# Substitutions in a nanobody designed against an FxLYD domain-containing protein

The target was an FxLYD domain-containing protein from Haladaptatus.

Target sequence: MNETAGDPRTANEMVAAEALAQQDANESASPLSSLELGNHQFVVKKGYKGPTVQGTASNTGNGLLTFAEVRVRVYDDTGAQIGRYLDTTGDLTAGATWRFEVILLASAKEIAKYDIALVGIPD

Starting nanobody, numbered sequentially along the chain: EVQLVESGGGVVQPGGSLRLSCAASGSSIRFASLAWYRQAPGKQRELVALIPSSGEAESADSVKGRFTISRVNAKDTVYLQMNSLRPEDTALYYCYMRRYVRGSYVEYWGQGTLVTVSS

The two are predicted to dock like this:
């Protein structure tokens, strides 16, 4: 099932595509001690990009993470959650750092706070 | 070479519907964040809808409940379903894709497809 005849994508893309199909359930990803969240901050970018959360995620372990995902929840000034956003990367190798940028769609003026978490899937 | 090609734009009356399609070639969309942006004459380009590589689609407040982004990874295609169209939705609509590759994000834009809402 992981590789099929007739698909023109590369074998690496086919393996990554299979990992993402499993992510539709997204229950395999979990916090990992080897996936370390660095500094992060709310940044409103100029022009069309708008509000983001930027930061770093490092694989401090010895093995490949086939999947890494940063999850951000945003809240208004009453504490109500007004959005949930995320970004992902595949194949985060041992020692690598992902400099993530999570695009937010909620209005920058409505966002008062955010939470952030990292999850991953080891090889 | 990665290319994004939009289609489905056209002229429609207020209250009508259109479905925009964006076909990606040269790379899989599976690890990509996908979005639709629009630019009306004399206005700044704005984000309309976003769908990350995994997770939930979101639409801007101005179109929430009316526009829905979706993706079919097996076809490397992203869609924008536009319902209850209004004259203020008239704009050039751009497909956008973003991937994290070799330590940085790489962005791709389509050429745009024109949507005109007029009676």
């Amino acid at each position: 099932m992981n590789e099929t005849a007739g698909d023109p994508r590369t074998a690496n893309e086919m393996v990554a595509a299979e990992a993402l199909a499993q992510q539709d359930a997204n229950e395999s990803a979990s916090p990992l001690s080897s996936l370390e969240l660095g500094n992060h901050q709310f940044v409103v970018k100029k022009g069309y990009k708008g509000p983001t959360v930027q930061g770093t995620a490092s694989n401090t372990g010895n093995g490949l993470l086939t999947f890494a995902e940063v999850r951000v929840r945003v809240y208004d000034d009453t504490g109500a959650q007004i959005g949930r956003y995320l970004d992902t990367t595949g194949d985060l190798t041992a020692g690598a750092t992902w400099r993530f940028e999570v695009i937010l769609l909620a209005s920058a003026k409505e966002i008062a706070k955010y939470d952030i978490a990292l999850v991953g899937i080891p090889d | 070479e990665v290319q994004l090609v939009e289609s489905g734009g056209g002229v429609v009356q207020p209250g009508g519907s259109l479905r925009l399609s964006c076909a990606a070639s040269g790379s899989s969309i599976r690890f990509a964040s996908l979005a639709w942006y629009r630019q009306a004459p004399g206005k700044q380009r704005e984000l309309v809808a976003l769908i990350p590589s995994s997770g939930e689609a979101e639409s801007a407040d101005s179109v929430k409940g009316r526009f829905t982004i979706s993706r079919v990874n097996a076809k490397d295609t992203v869609y924008l379903q536009m319902n209850s169209l209004r004259p203020e939705d008239t704009a050039l609509y751009y497909c956008y894709m973003r991937r994290y590759v070799r330590g940085s994000y790489v962005e791709y834009w389509g050429q745009g497809t024109l949507v005109t809402v007029s009676s």

All structures and outcomes described here were predicted by computation, and none was checked by experiment.

## 1. S54->H

The CDR2 substitution S54->H was computed to be roughly neutral, so the starting sequence remained the working design. The serine had hydrogen-bonded to target E69, whereas the histidine rested against target N26 and F67. The new packing may have compensated for the lost bond.

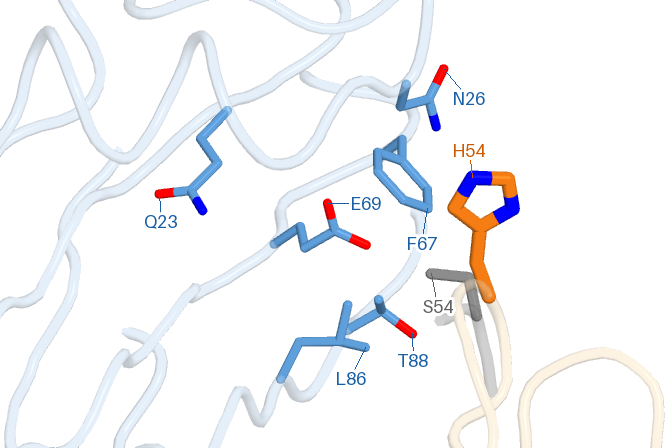
S54->H, with the old side chain in gray, the new one in orange and target residues, including N26, F67 and E69, in blue. Dashes in these pictures mark polar contacts in a single prediction; the text counts only contacts that most of the models share.

## 2. Y100->N

In CDR3, Y100->N was computed to be unfavorable and was not kept. The tyrosine had lain against target W98 and R99 and hydrogen-bonded to the R99 backbone. In a shifted pose, the asparagine instead bonded to target D87 and the backbone of T88 and G90, while binder R102 and G103 gained backbone hydrogen bonds. However, binder S33 lost its bond to target D87, and binder R98 no longer touched target I103. The added polar contacts apparently did not make up for the aromatic packing and the original arrangement.

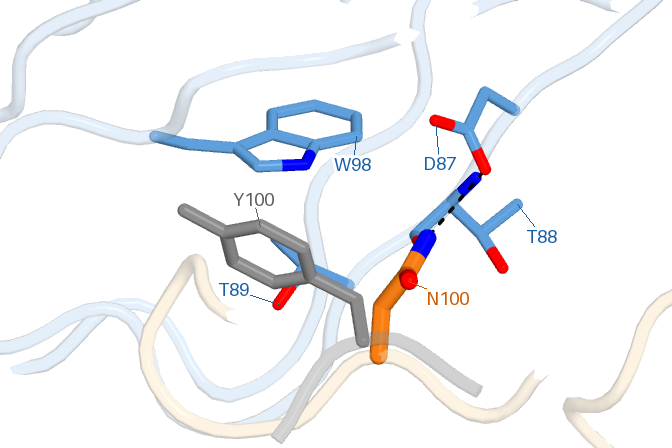
Y100->N near target D87, T88, T89 and W98, with the previous binder superimposed on the new pose.

## 3. Y105->D

Y105->D, also in CDR3, was computed to be strongly unfavorable and was discarded. The tyrosine had packed against target D87, F100 and E101, with hydrogen bonds to D87 and the E101 backbone. The variant could not be placed reliably on the target, so its contacts were unknown. A likely explanation was that aspartate both removed the ring and brought a negative charge between acidic target residues.

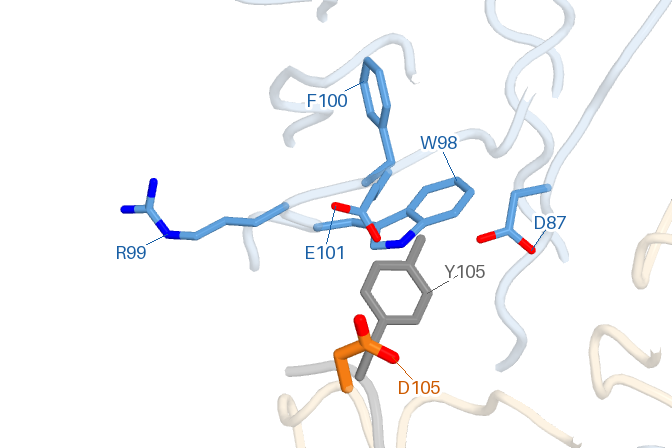
Y105->D overlaid on the earlier pose, beside target D87, W98, F100 and E101.

## 4. Y100->F

The substitution Y100->F was computed to be unfavorable, and tyrosine was retained. Phenylalanine contacted target T89 and W98 but lacked both the packing against target R99 and the hydrogen bond to its backbone. Binder E58 also lost contact with target Y85. Because the side chains differ only by a hydroxyl, this step suggested that an aromatic ring alone was insufficient here.

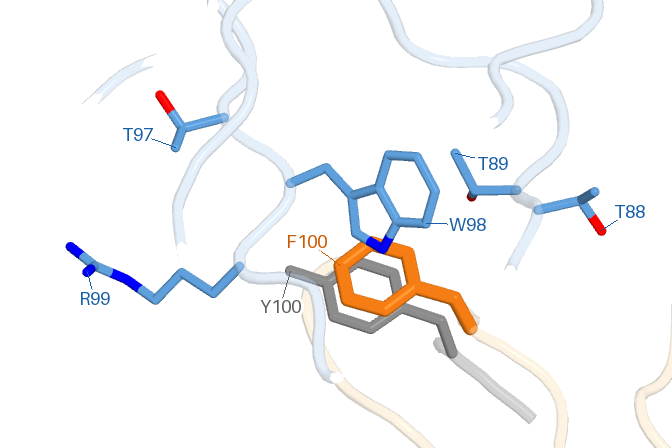
Y100->F with target T89, T97, W98 and R99.

## 5. S54->V

In CDR2, S54->V was computed to be unfavorable and was set aside. Valine gave up the hydrogen bond to target E69 and only grazed that residue and target D24, A25, F67 and L86. Histidine had lost the same bond without a penalty, so the bond itself did not seem essential. Valine may have fared worse because it placed a nonpolar group near a carboxylate without gaining firm packing in return.

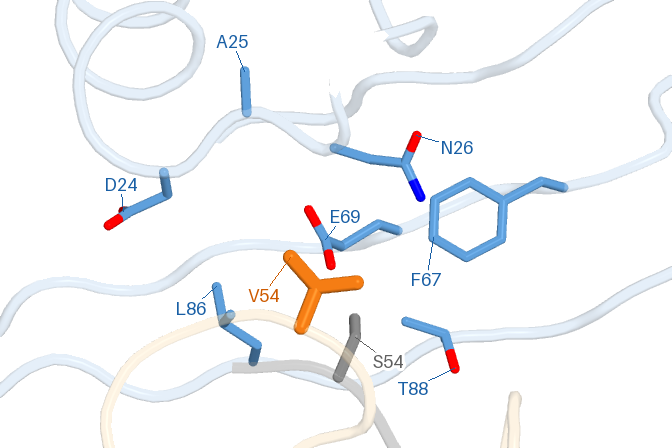
S54->V among target D24, A25, F67, E69 and L86.

## 6. Y100->P

The effect of Y100->P was computed to be strongly unfavorable, leaving the working design unchanged. No dependable bound arrangement emerged for this variant. Proline lacks the ring and hydroxyl with which tyrosine had engaged target W98 and R99, and its restricted backbone may also have distorted CDR3.

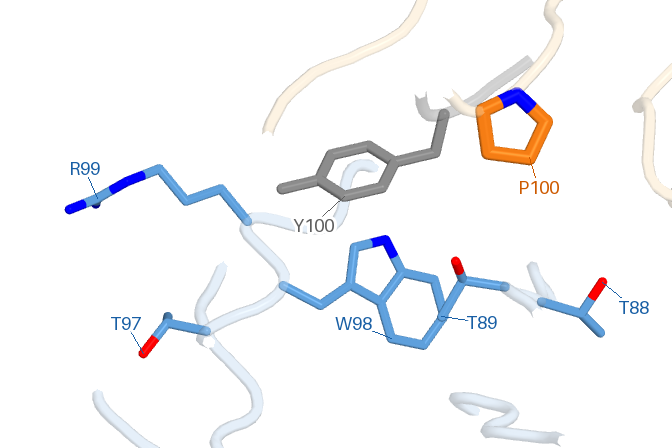
Y100->P overlaid on the earlier pose, near target T89, W98 and R99.

## 7. E58->N

The CDR2 substitution E58->N was computed to be strongly favorable and entered the working design. Glutamate had simply rested against target Y85. Asparagine preserved that contact and added a hydrogen bond to the backbone of target R84. Elsewhere, binder L50 reached target L105 and binder E107 bonded to target Y48, although binder R98 came close to the similarly charged target K49.

Unlike a carboxylate, an amide can donate a hydrogen bond to a backbone carbonyl, which may have suited this target strand. Removing a charge that had no salt-bridge partner could also have helped.

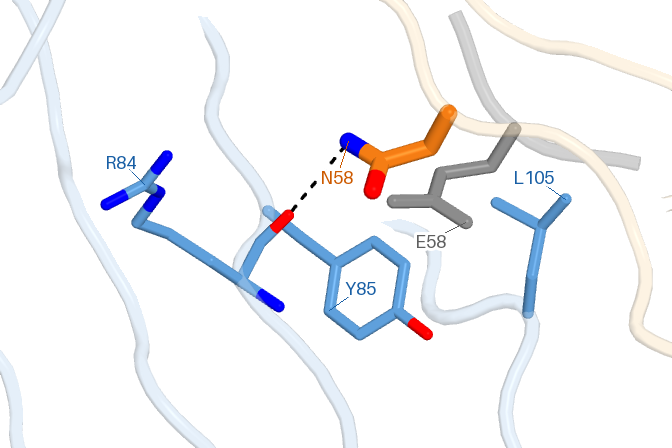
E58->N beside target R84, Y85 and L105.

## 8. R98->I

Made in the design carrying N58, the CDR3 substitution R98->I was computed to be strongly unfavorable and was rejected. Arginine had formed salt bridges with target D87 and E101, bonded to the E101 backbone and leaned on target I103. With isoleucine, the placement of the nanobody became uncertain. Pairing with the acidic residues probably mattered much more than any repulsion from target K49, and a short hydrophobic side chain could not supply it.

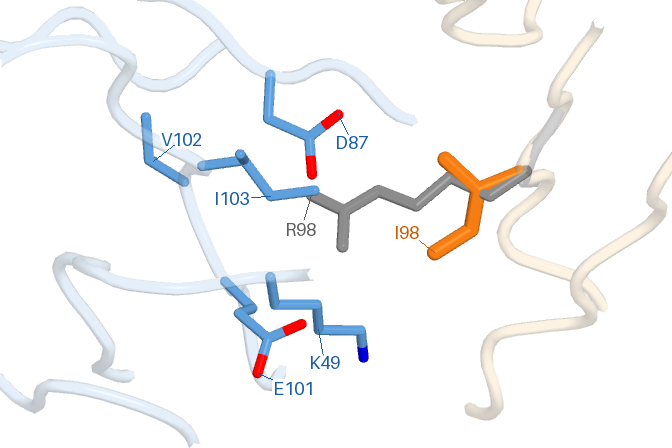
R98->I overlaid on the earlier pose, with target K49, D87, E101 and I103.

## 9. F31->I

In CDR1, F31->I was computed to make little difference and was not adopted. Phenylalanine had touched target G90, while isoleucine found no consistent partner. Binder R45 gained contact with target Y48, binder E107 lost its bond to that tyrosine, and binder R98 was no longer close to target K49. The ring at binder position 31 thus appeared to contribute little.

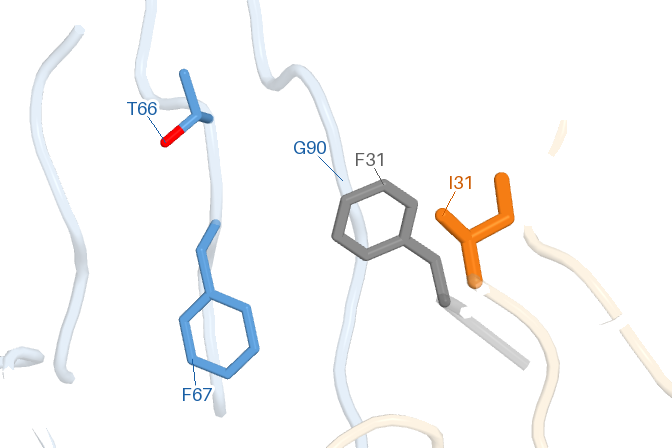
F31->I near target T66, F67 and G90.

## 10. E107->K

The CDR3 substitution E107->K was computed to be strongly unfavorable, so glutamate stayed. It had formed a salt bridge with target K49 and a hydrogen bond with target Y48. The lysine variant yielded no trustworthy complex to inspect. Reversing the charge presumably turned attraction into repulsion, in a region where binder R98 already lay near target K49.

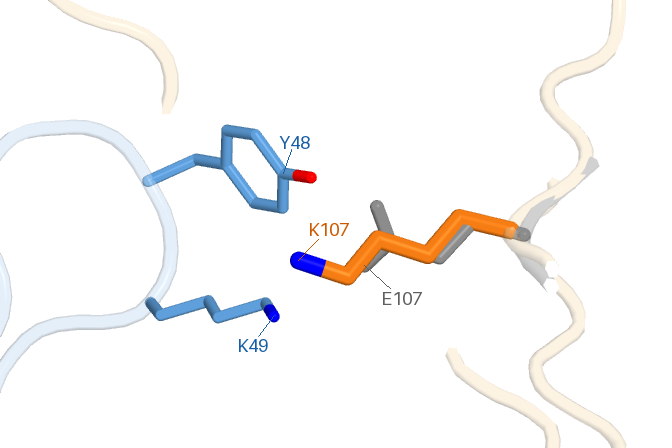
E107->K overlaid on the earlier pose, beside target Y48 and K49.

## 11. P52->L

P52->L, in CDR2, was computed to be strongly unfavorable and was dropped. Leucine kept the proline's contact with target L86 and extended to target D87, and binder R45 gained contact with target Y48. Around the substitution, however, binder S33 and S54 lost their hydrogen bonds to target D87 and E69, respectively, and binder E56 stopped packing against target R84. The compact, rigid proline may have held the loop in a shape that let these neighbors reach their partners.

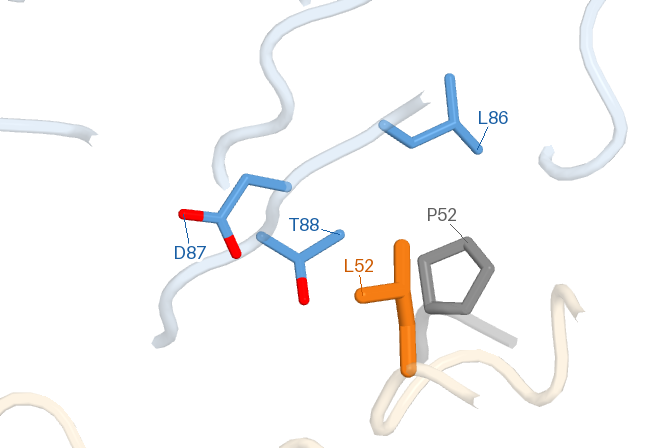
P52->L with target L86, D87 and T88.

## 12. Y105->F

Y105->F was computed to be essentially neutral, and the working design kept its tyrosine. Phenylalanine still lay against target E101 but lost the other packing and the hydrogen bonds to target D87, W98 and the E101 backbone. Among several nearby adjustments, binder Y100 exchanged its bond to the target R99 backbone for one to target D87, which may have compensated. Together with step 3, this suggested that an uncharged aromatic ring mattered more at this position than the hydroxyl.

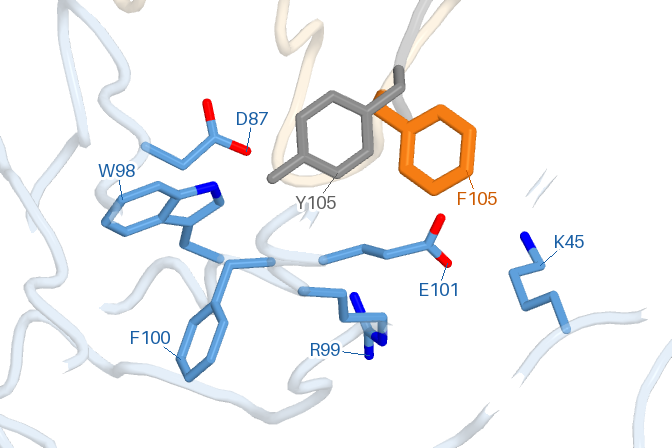
Y105->F among target D87, W98, F100 and E101.

## 13. Y100->F with N58 present

Repeated in the design carrying N58, Y100->F was again computed to be unfavorable and was not retained. This time the ring stayed against target W98 and R99, but the contact with target T89 and the bond to the R99 backbone disappeared. The packing differed between steps 4 and 13 while the missing bond was common to both, strengthening the inference that the hydroxyl was useful.

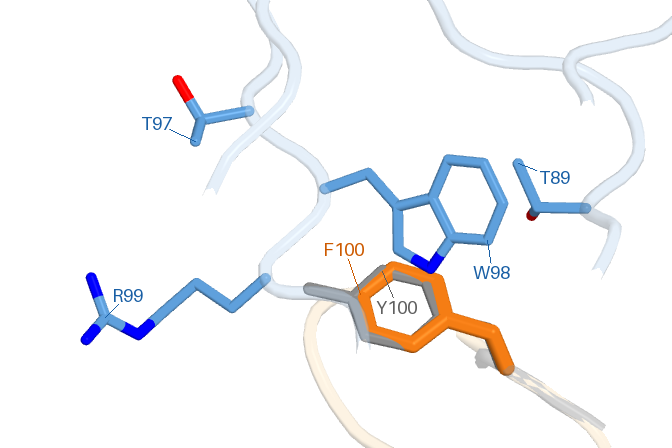
Y100->F beside target T89, T97, W98 and R99.

## 14. N58->F

In CDR2, N58->F was computed to be unfavorable, and asparagine remained. Phenylalanine spread across target R84, Y85, L86 and L105 but could not bond to the R84 backbone. Among other changes, binder S54 lost its bond to target E69, and binder E56 lost its packing against target R84. Broader contact seemed a poor exchange for these interactions, suggesting that the small polar amide offered something beyond a lack of charge.

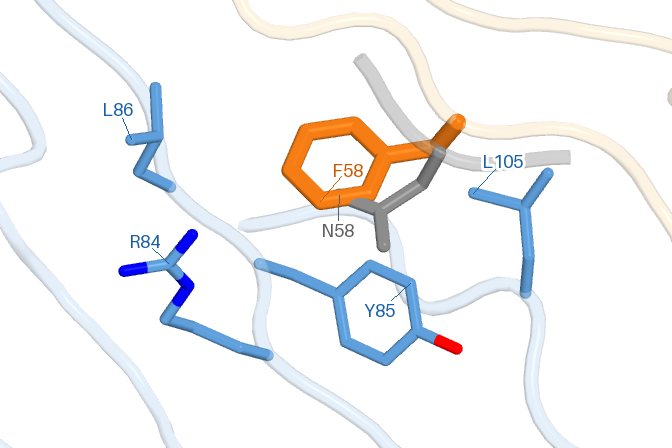
N58->F with target R84, Y85, L86 and L105.

## 15. S53->G

S53->G, in CDR2, was computed to be favorable and joined N58 in the working design. Serine had hydrogen-bonded to target T88, and glycine engaged the same residue through its backbone. Binder F31 gained contact with target T89, while binder L50 lost contact with target L105. Having no side chain and greater backbone freedom, glycine may have let the loop settle more easily against the target strand, although the contacts alone did not establish the reason.

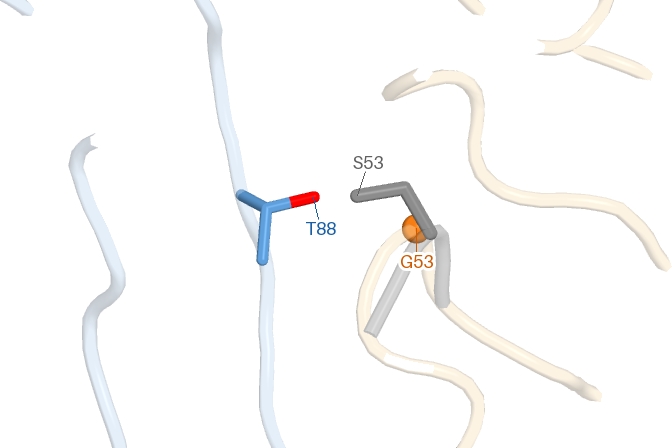
S53->G beside target T88, with the previous binder superimposed on the new pose.

## 16. S33->T

The CDR1 substitution S33->T was computed to have no appreciable effect and was not carried forward. Both side chains hydrogen-bonded to target D87. Threonine preserved the hydroxyl, and its extra methyl group appeared to be tolerated without adding anything.

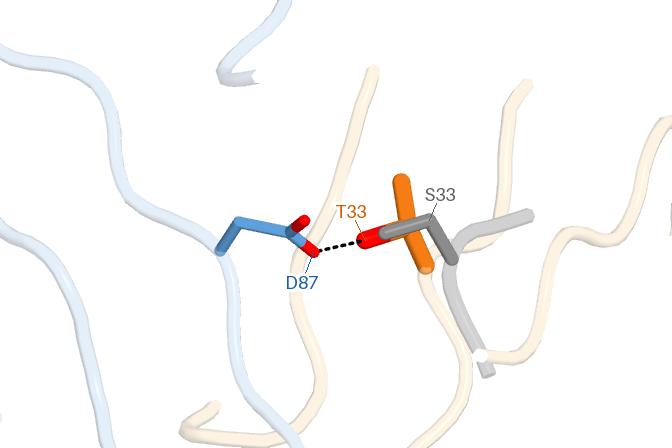
S33->T next to target D87.

## Final design and predicted preferences of the target

The best design overall carried E58->N and S53->G and was computed to be strongly favorable relative to the starting nanobody, with a confidently modelled interface.

Final sequence: EVQLVESGGGVVQPGGSLRLSCAASGSSIRFASLAWYRQAPGKQRELVALIPGSGEANSADSVKGRFTISRVNAKDTVYLQMNSLRPEDTALYYCYMRRYVRGSYVEYWGQGTLVTVSS

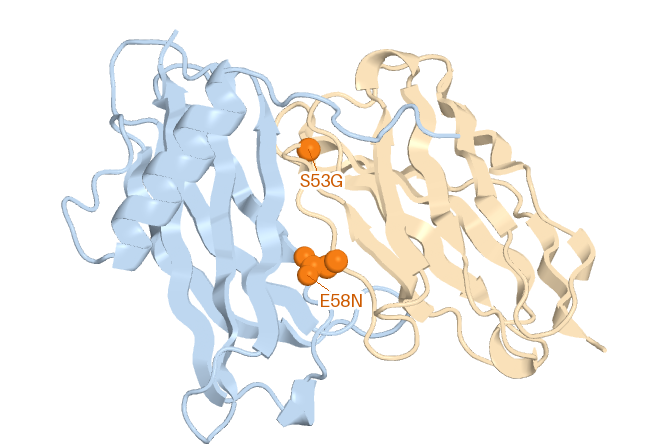
The final complex, with the target in pale blue, the nanobody in pale orange and the substituted positions as orange spheres.

In CDR3, the predictions favored complementary charges: binder R98 facing target D87 and E101, and binder E107 facing target K49. They also favored aromatic side chains along the target strand from W98 to E101. Binder position 100 did best with tyrosine, whereas position 105 accepted tyrosine or phenylalanine.

In CDR2, the predictions favored compact residues against target R84 to T88: proline at 52, glycine at 53 and asparagine at 58. Binder position 54 accepted serine or histidine, and in CDR1, position 33 accepted serine or threonine and position 31 tolerated isoleucine. Binder Y37, Y96 and W109 contacted target Y48, and binder L47 and L50 met target L105 and I103, but none of these was varied.

The predictions argued against losing the charge at binder position 98, reversing it at 107, placing an acid at 105 or replacing the tyrosine at 100. They also disfavored the hydrophobic replacements tried at 52, 54 and 58, even where the new side chain touched more of the target.